# Fitting a minibinder to an OB-fold domain

How can a small protein grip a surface that mixes backbone hydrogen-bonding groups, aromatic rings and charged side chains? Polar groups need partners when they give up water, while nonpolar surfaces need a close fit. That was the problem posed by this target, a ChsH2 C-terminal OB-fold domain-containing protein from Sphingomonadales.

Target sequence: MSALIGARNRETGQIFFPLPLTPDDNIEPVTLGTRGTVWTYTVQRFPPKPPYIGPTDPERFKPYVVAYVSLPGQTMVESRLTGVEPDDVKIGMEVEFTVIPLDPDAPLEEQKLIHAFKPVQGE

Starting minibinder, 67 residues: QLEFQPGSYEAHFALMLIFELQKKGLSKKEIIKIVKKELLKVFGKPSVEPYFEDDNKVPKNGYPSYQ

Here is the predicted structure of the unmutated complex.
Amino acid sequence: MSALIGARNRETGQIFFPLPLTPDDNIEPVTLGTRGTVWTYTVQRFPPKPPYIGPTDPERFKPYVVAYVSLPGQTMVESRLTGVEPDDVKIGMEVEFTVIPLDPDAPLEEQKLIHAFKPVQGE
Amino acid sequence: QLEFQPGSYEAHFALMLIFELQKKGLSKKEIIKIVKKELLKVFGKPSVEPYFEDDNKVPKNGYPSYQ
């Protein structure tokens, strides 16, 4: 749970995410960096249409941020942001990898974990 | 156990569209207009709000994870 695992194309050197389930001989795994910057983001204001595995009813739904996080020298990753309110997110903001429950209100034994990024607590 | 997909189809579509239009060098006003039009066309009732800068450089060795 310390970092995402991406892939590198051996022929082109291109890095991408995620690592395919059945990579061919030209695809090798690569550990992605844990720090990056917000390049672009969206705020999901209302429950999305399927497919979506999180809570959908208005009483349980909480707006969330989905961002492209640029990992220097590697690739961009589509990920949630956490630990910051949507109105406080800024383009270029420094963030770091973490793991969160998709629905923190679900019973503990039913919680599904997803990758996310949170603001770097610089000082 | 980590679950795939942090977002939604609409969020993914919006982010990809912004990326492609910025790569083509369109202005913020042009991108906003196109993104709003396409979200309405494809999804009907928009559920996401996109945020971006028109002077944000597209990373040379980075691209969206969509393999």
């Amino acid at each position: 749970m310390s970092a995402l695992i991406g892939a590198r194309n051996r022929e082109t050197g291109q890095i991408f995410f995620p690592l395919p389930l059945t990579p061919d001989d030209n695809i090798e795994p690569v550990t992605l960096g844990t720090r990056g910057t917000v390049w672009t983001y969206t705020v999901q204001r209302f429950p999305p249409k399927p497919p979506y595995i999180g809570p959908t009813d208005p009483e349980r739904f909480k707006p969330y941020v989905v961002a492209y996080v640029s990992l220097p020298g590697q690739t961009m990753v589509e990920s949630r942001l956490t630990g910051v309110e949507p109105d406080d997110v800024k383009i270029g903001m420094e963030v770091e990898f973490t793991v969160i429950p998709l629905d923190p209100d679900a019973p503990l034994e039913e919680q599904k974990l997803i990758h996310a990024f949170k603001p770097v607590q610089g000082e | 156990q980590l679950e795939f997909q942090p977002g939604s189809y609409e969020a993914h579509f919006a982010l990809m569209l912004i990326f492609e239009l910025q790569k083509k060098g369109l202005s913020k006003k042009e991108i906003i207009k196109i993104v709003k039009k396409e979200l309405l066309k494809v999804f009907g009732k928009p559920s996401v709000e996109p945020y971006f800068e028109d002077d944000n450089k597209v990373p040379k060795n980075g691209y969206p994870s969509y393999q």

Every structure and binding effect here came from computational prediction, and none from laboratory measurement. Each trial made replacements in the best design so far, which we will call the baseline.

## 1. Q1M and S8W

Binder Q1 grazed target L113, while loop residue S8 hydrogen-bonded to target Q44 and rested against P48. In the prediction, the variant performed about on par with the baseline, so neither replacement was kept. M1 still grazed L113, and W8 lay against target E78 and R80. Its new packing may have offset the lost contacts.

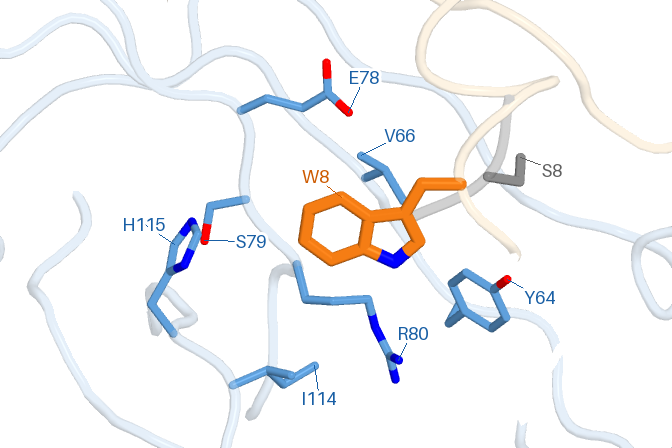
S8W near target E78 and R80, with the old side chain gray, the new one orange and target residues blue. Only one of the repeated predictions is pictured each time, with dashes for its possible hydrogen bonds; some don't hold up in repeat predictions, and the text doesn't count them.

## 2. E3Y

Binder E3, in the N-terminal loop, shared a backbone hydrogen bond with target L113. Relative to the baseline, predicted binding was essentially unchanged, and E3 stayed. Tyrosine preserved that bond, which needs no particular side chain, and added packing against target I53 and K112 without evident benefit.

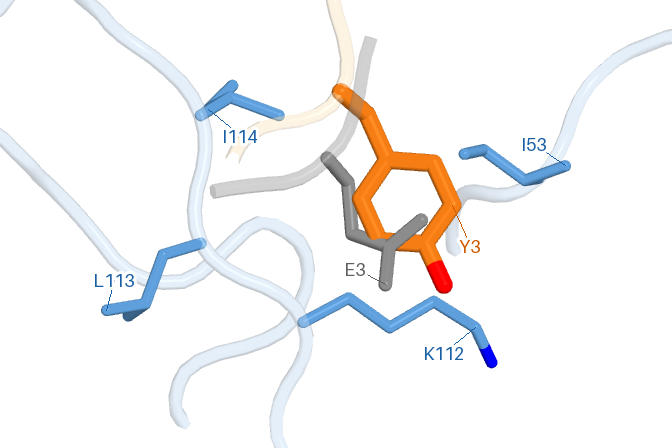
E3Y beside target I53, K112 and L113.

## 3. F43L and S47E

The backbone of binder F43 hydrogen-bonded to target K49, while binder S47 bonded to target Q44, R45 and F46. Following these replacements, the binder was expected to bind less tightly, and both were dropped. L43 only brushed K49, and E47 lost the bonds to Q44 and F46. Glutamate was probably a poor substitute for a short hydroxyl group so near the target backbone, though its effect was not isolated.

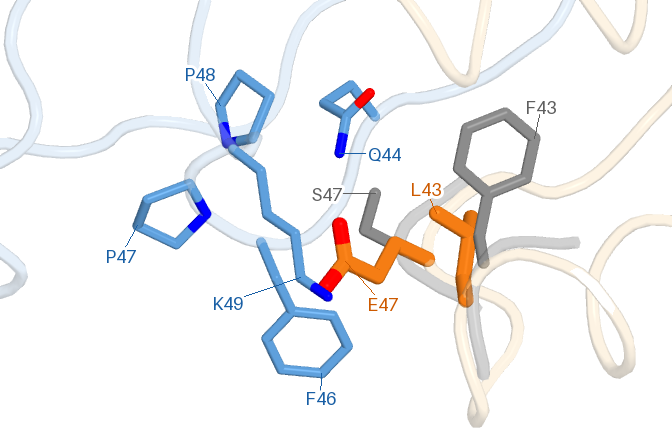
S47E and F43L near target Q44, F46 and K49.

## 4. A11L

Binder A11, on the first helix, sat against target V66. After the replacement, computed affinity was far lower, so alanine remained. The complex could no longer be modelled reliably. Most likely, leucine was too bulky for a spot where the helix approached the target closely.

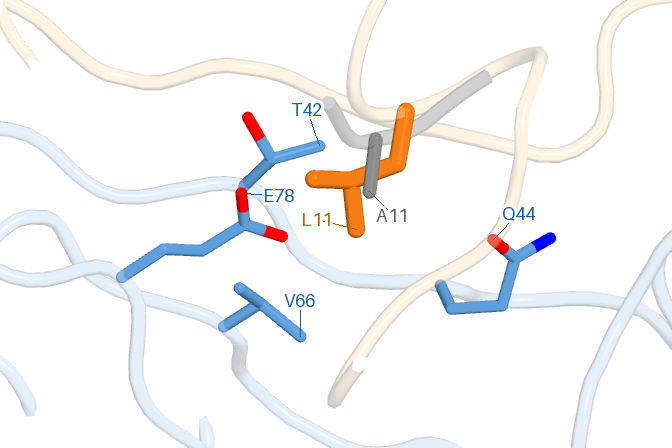
A11L with target T42, Q44, V66 and E78.

## 5. Q1A and V48W

Binder Q1 lightly touched target L113, and V48, on the binder's strand, leaned on target Q44. Versus the baseline, this variant was predicted to be a much weaker binder and was discarded. No dependable bound arrangement emerged. Since position 1 had already tolerated methionine, crowding by the large indole at 48 was the likelier cause.

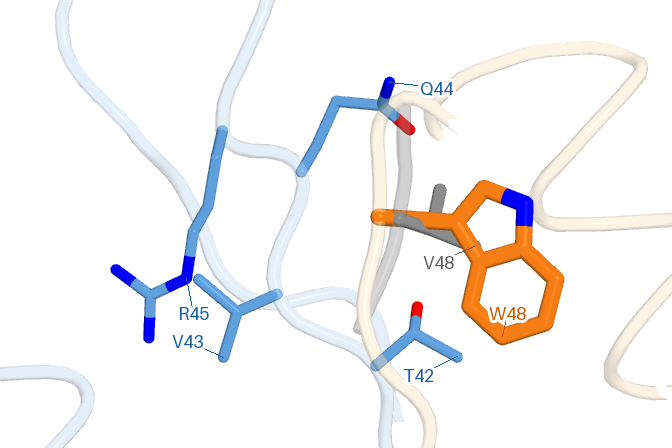
V48W alongside target T42, V43, Q44 and R45.

## 6. L2H and Q22K

Binder L2 contacted target V99 and L113, and helix residue Q22 lay against target W39. Against the target, the modelled variant performed better and became the baseline. H2 had no consistent partner, while K22 stayed on W39, where lysine's long chain and positive charge could suit the aromatic ring. Binder P6 also gained contact with target E78, and binder N56 with target I91. This trial alone could not divide the credit.

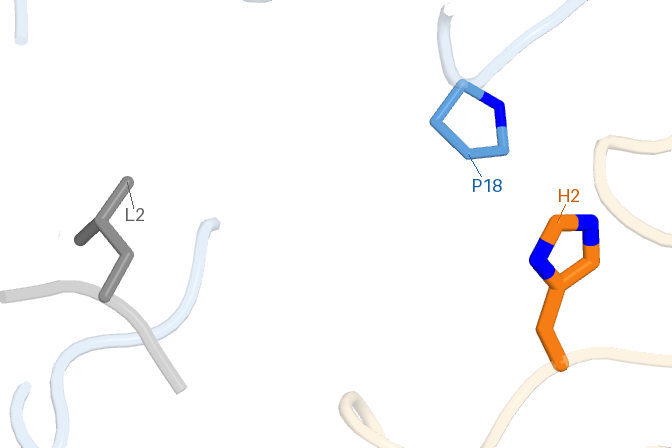
L2H near target P18, with the old binder overlaid on the new pose.

## 7. Y9M and F43D

Binder Y9 rested on target P51, and the backbone of binder F43 bonded to target K49. Computed binding persisted at about the baseline level, and neither replacement was retained. M9 scarcely reached P51, and D43 made no lasting contact. Binder E10 picked up contacts with target P48 and K49, perhaps compensating.

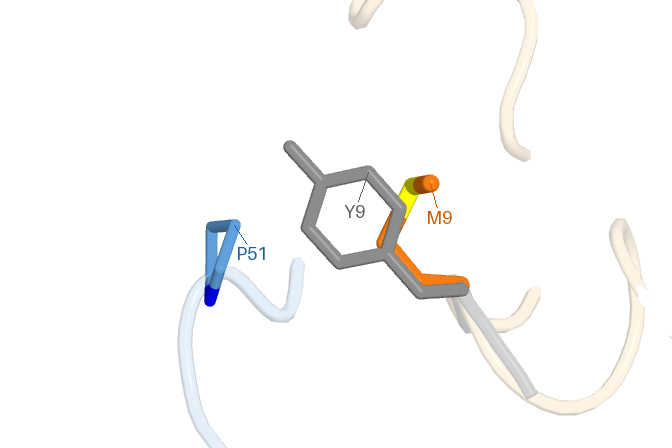
Y9M next to target P51.

## 8. S47D and Y51K

Binder S47 hydrogen-bonded to target Q44 and the neighboring backbone. Strand residue Y51 bonded to target T40, Y41 and R45, and covered Y41 and V43. With both replaced, the binder was predicted to hold less tightly, and the baseline stood.

D47 formed a salt bridge with target K49 but lost the Q44 bond. K51 kept its backbone bonds but gave up V43 and R45. Apparently, new salt bridges could not repay the combined loss of the serine hydroxyl and the tyrosine side chain.

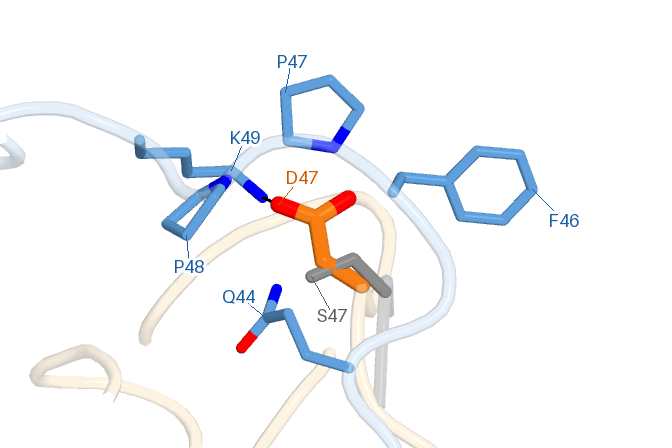
S47D near target Q44, F46 and K49.

## 9. S8N and K57E

Binder S8 engaged target Q44 and P48, and binder K57 bonded through its backbone to target W39. After these replacements, predicted affinity was about the same, and neither was adopted. N8 found another hydrogen-bond partner in target Y64. E57 kept the backbone bond, which may explain why reversing its charge was tolerated.

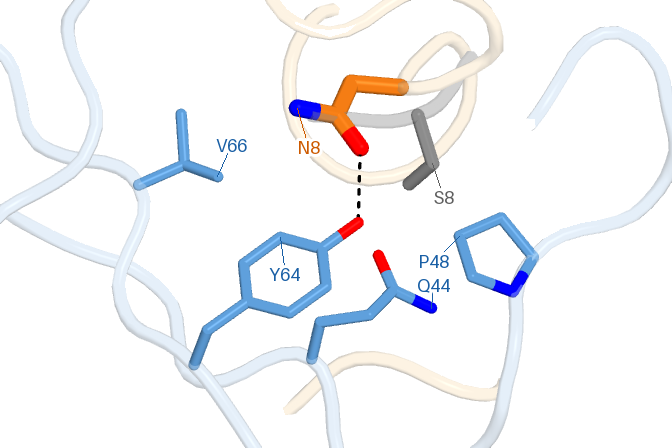
S8N among target Q44, P48 and Y64.

## 10. E3Y and Y9P

In this baseline, binder E3 had no stable target contact, and Y9, on the first helix, touched target P51. The variant was predicted to be the stronger binder, and both replacements were carried forward.

Y3 nestled among target M1, L4, F17 and P18 and hydrogen-bonded to the backbone of I5, a setting suited to a ring with a polar tip. P9 had no regular partner, while binder F4 gained packing against target K112 and I114. Since E3Y alone had been neutral in trial 2, any benefit from it probably depended on the other replacements, such as nearby H2 or P9.

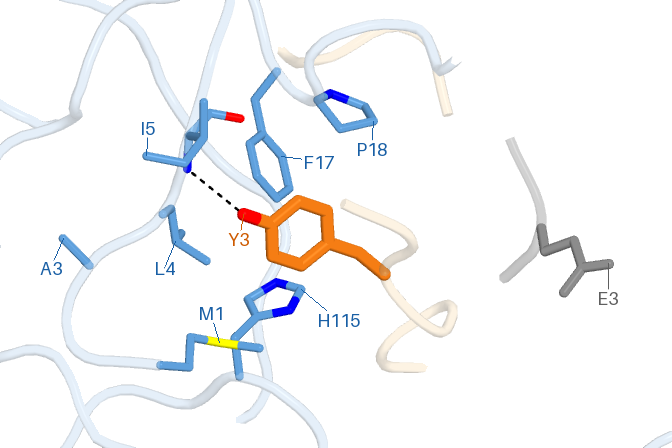
E3Y among target M1, L4, I5, F17 and P18, with the old binder overlaid on the new pose.

## 11. L15Y and Y66W

Binder L15 projected from the helix onto target T40, Y41, T42, V66, Y68 and E78, while binder Y66 touched target F16. This variant performed far worse than the baseline in the prediction and was set aside. Y15 shifted toward target W39 and M76, W66 lost contact, and binder M16 lost its backbone bond to target Y68. Tyrosine probably did not fit the space leucine had filled, although W66 may have contributed.

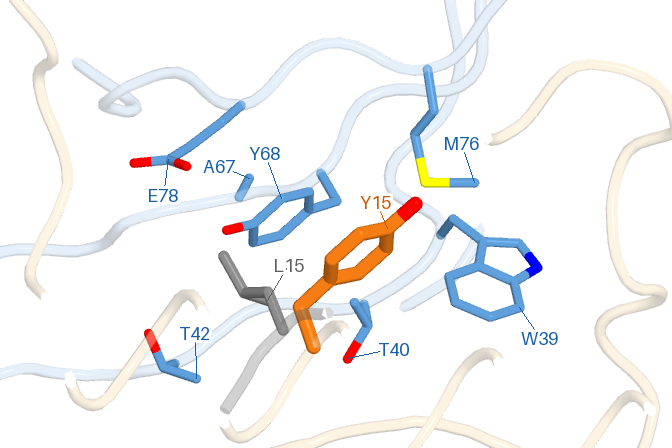
L15Y with target W39, T40, Y68 and M76.

## 12. F4N

Binder F4 lay against target K112 and I114. Relative to the baseline, modelled binding deteriorated, so phenylalanine stayed. N4 merely skimmed target L113 and I114. A small polar amide presumably could not cover those aliphatic side chains as the ring had.

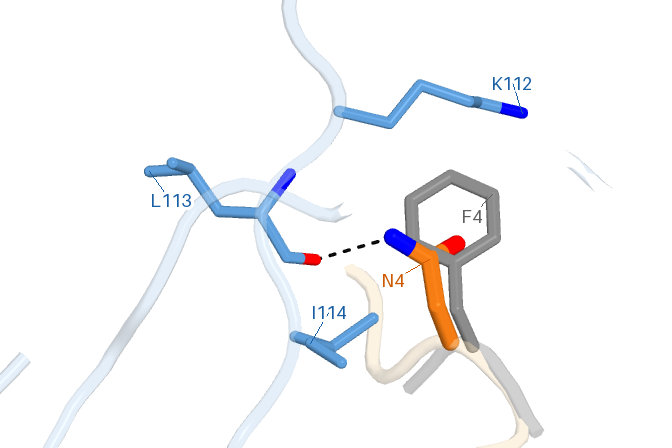
F4N beside target K112, L113 and I114.

## 13. F52W and P59I

Binder F52 grazed target T40 and I91, while loop residue P59 sat against target W39 and M76. Following these replacements, the binder was expected to bind far less tightly, and neither was kept. W52 pressed on T40, I59 moved to target S70, and binder N56 lost its hold on W39. Proline's rigid ring may have organized this loop, but added bulk at 52 could also have displaced it.

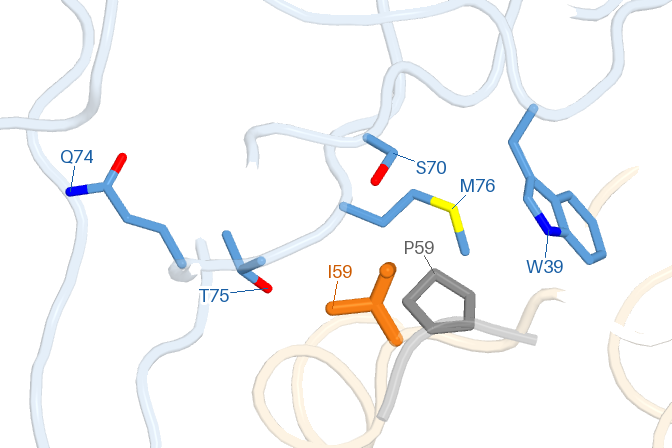
P59I near target W39, S70 and M76.

## 14. H2L

Binder H2 made only glancing contact with target L21. After the return to leucine, computed affinity was lower, and histidine remained. L2 settled against target M1, V99 and L113, while binder Y3 left target M1, L4 and I5 for K112 and L113. Leucine thus seemed to gain its own contacts at the expense of a better arrangement for its neighbor.

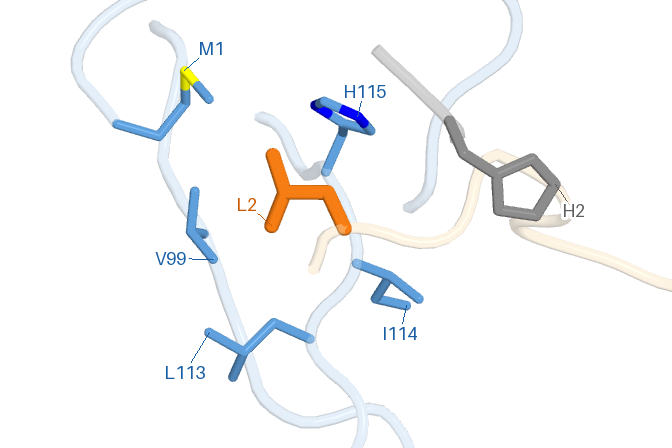
H2L with target M1, V99 and L113, the old binder overlaid on the new pose.

## 15. P6Y and F19Y

Binder P6 fitted against target V66, E78 and S79, with a backbone bond to R80. Helix residue F19 contacted target W39 and M76. Versus the baseline, the variant was predicted to be the weaker binder and went no further.

Y6 kept the R80 bond but turned toward target I53, L102 and I114, and binder Y3 again lost target M1, L4 and I5. Y19 kept its partners and added target Y68, so the rearranged N-terminal loop looked the likelier cause.

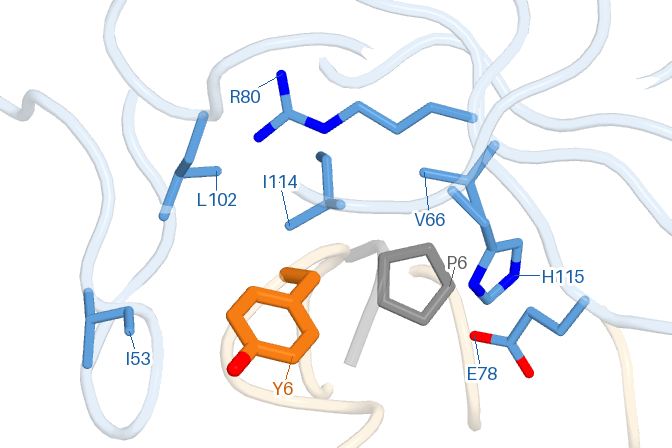
P6Y among target I53, R80, L102 and I114.

## 16. Y3F and E49D

Binder Y3 occupied the patch around target L4 and F17 and bonded to the backbone of I5. Binder E49 paired with the backbone of target V43 and formed a salt bridge with R45. The modelled variant performed worse than the baseline and was dropped. D49 preserved both interactions, whereas F3 had no persistent contact. This suggested, without isolating the effect, that the tyrosine hydroxyl had helped hold the ring in place.

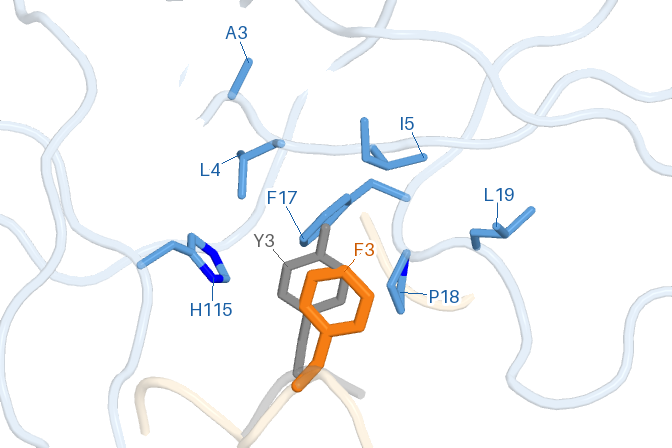
Y3F near target L4, I5, F17 and P18.

## 17. F52V

Binder F52, just beyond the strand, only brushed target T40 and I91. Predicted binding improved with valine, and this variant became the baseline. V52 touched the same residues just as lightly, while binder I18 gained packing against T40. The smaller side chain may have let the helix settle, but its own contacts did not explain the gain.

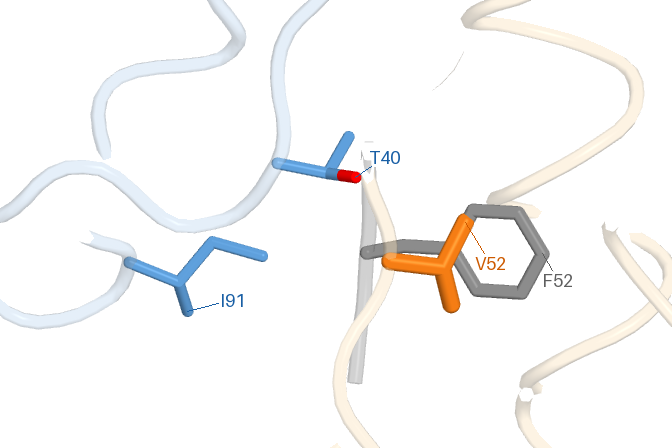
F52V beside target T40 and I91.

## 18. I18E and K57I

Binder I18 rested on target T40, and the backbone of binder K57 bonded to target W39. Following these replacements, the binder was predicted to bind much less tightly, and both were rejected. E18 hydrogen-bonded to T40, but the binder shifted, I57 lost contact, and binder Y51 let go of target V43 and R45. Placing a charge in a packed position was a plausible cause, though isoleucine at 57 could also have disturbed its loop.

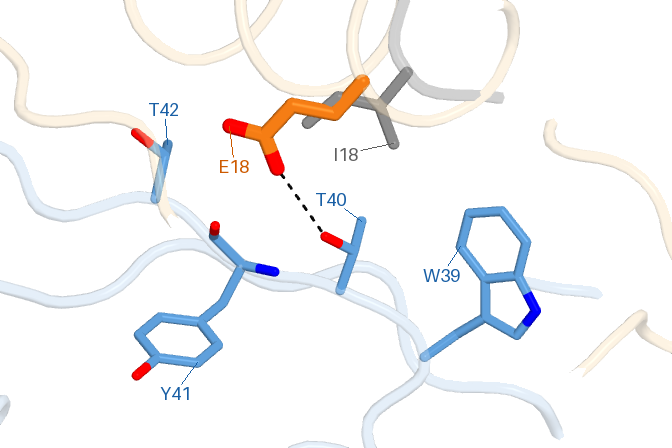
I18E with target W39, T40, Y41 and T42.

## What the target favored

The best design came from trial 17. It carried L2H, E3Y, Y9P, Q22K and F52V, had a confidently modelled interface, and was predicted to bind far better than the start.

Final sequence: QHYFQPGSPEAHFALMLIFELKKKGLSKKEIIKIVKKELLKVFGKPSVEPYVEDDNKVPKNGYPSYQ

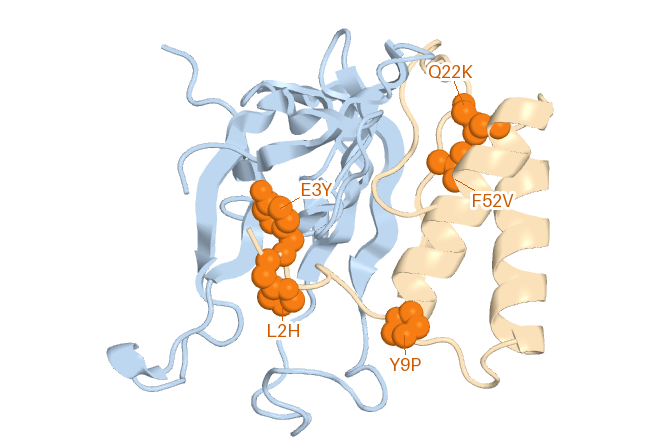
The final complex, with the target pale blue, the binder pale orange and side chains that differ from the start as orange spheres.

The predictions favored a closely fitted binder helix, with a small residue at 11, leucine at 15, a nonpolar side chain at 18, and an aromatic ring at 19 against target W39 and M76. Alongside it, they favored a strand paired with the target backbone, supported by serine at 47, compact valine at 48, an acid at 49 facing target R45, and tyrosine at 51.

In the binder's loops, they preferred histidine over leucine at 2, tyrosine at 3, phenylalanine at 4 and valine at 52, with prolines retained at 6 and 59. Positions 1, 8, 9 and 43 appeared more forgiving.

The clearest things to avoid were bulk at 11 and a small polar residue at 4. Paired replacements also argued, less directly, against large rings at 6, 15, 48 and 52, and against acids at 18 and 47. Overall, the predictions favored side chains that fitted their own sites while leaving their neighbors' contacts intact.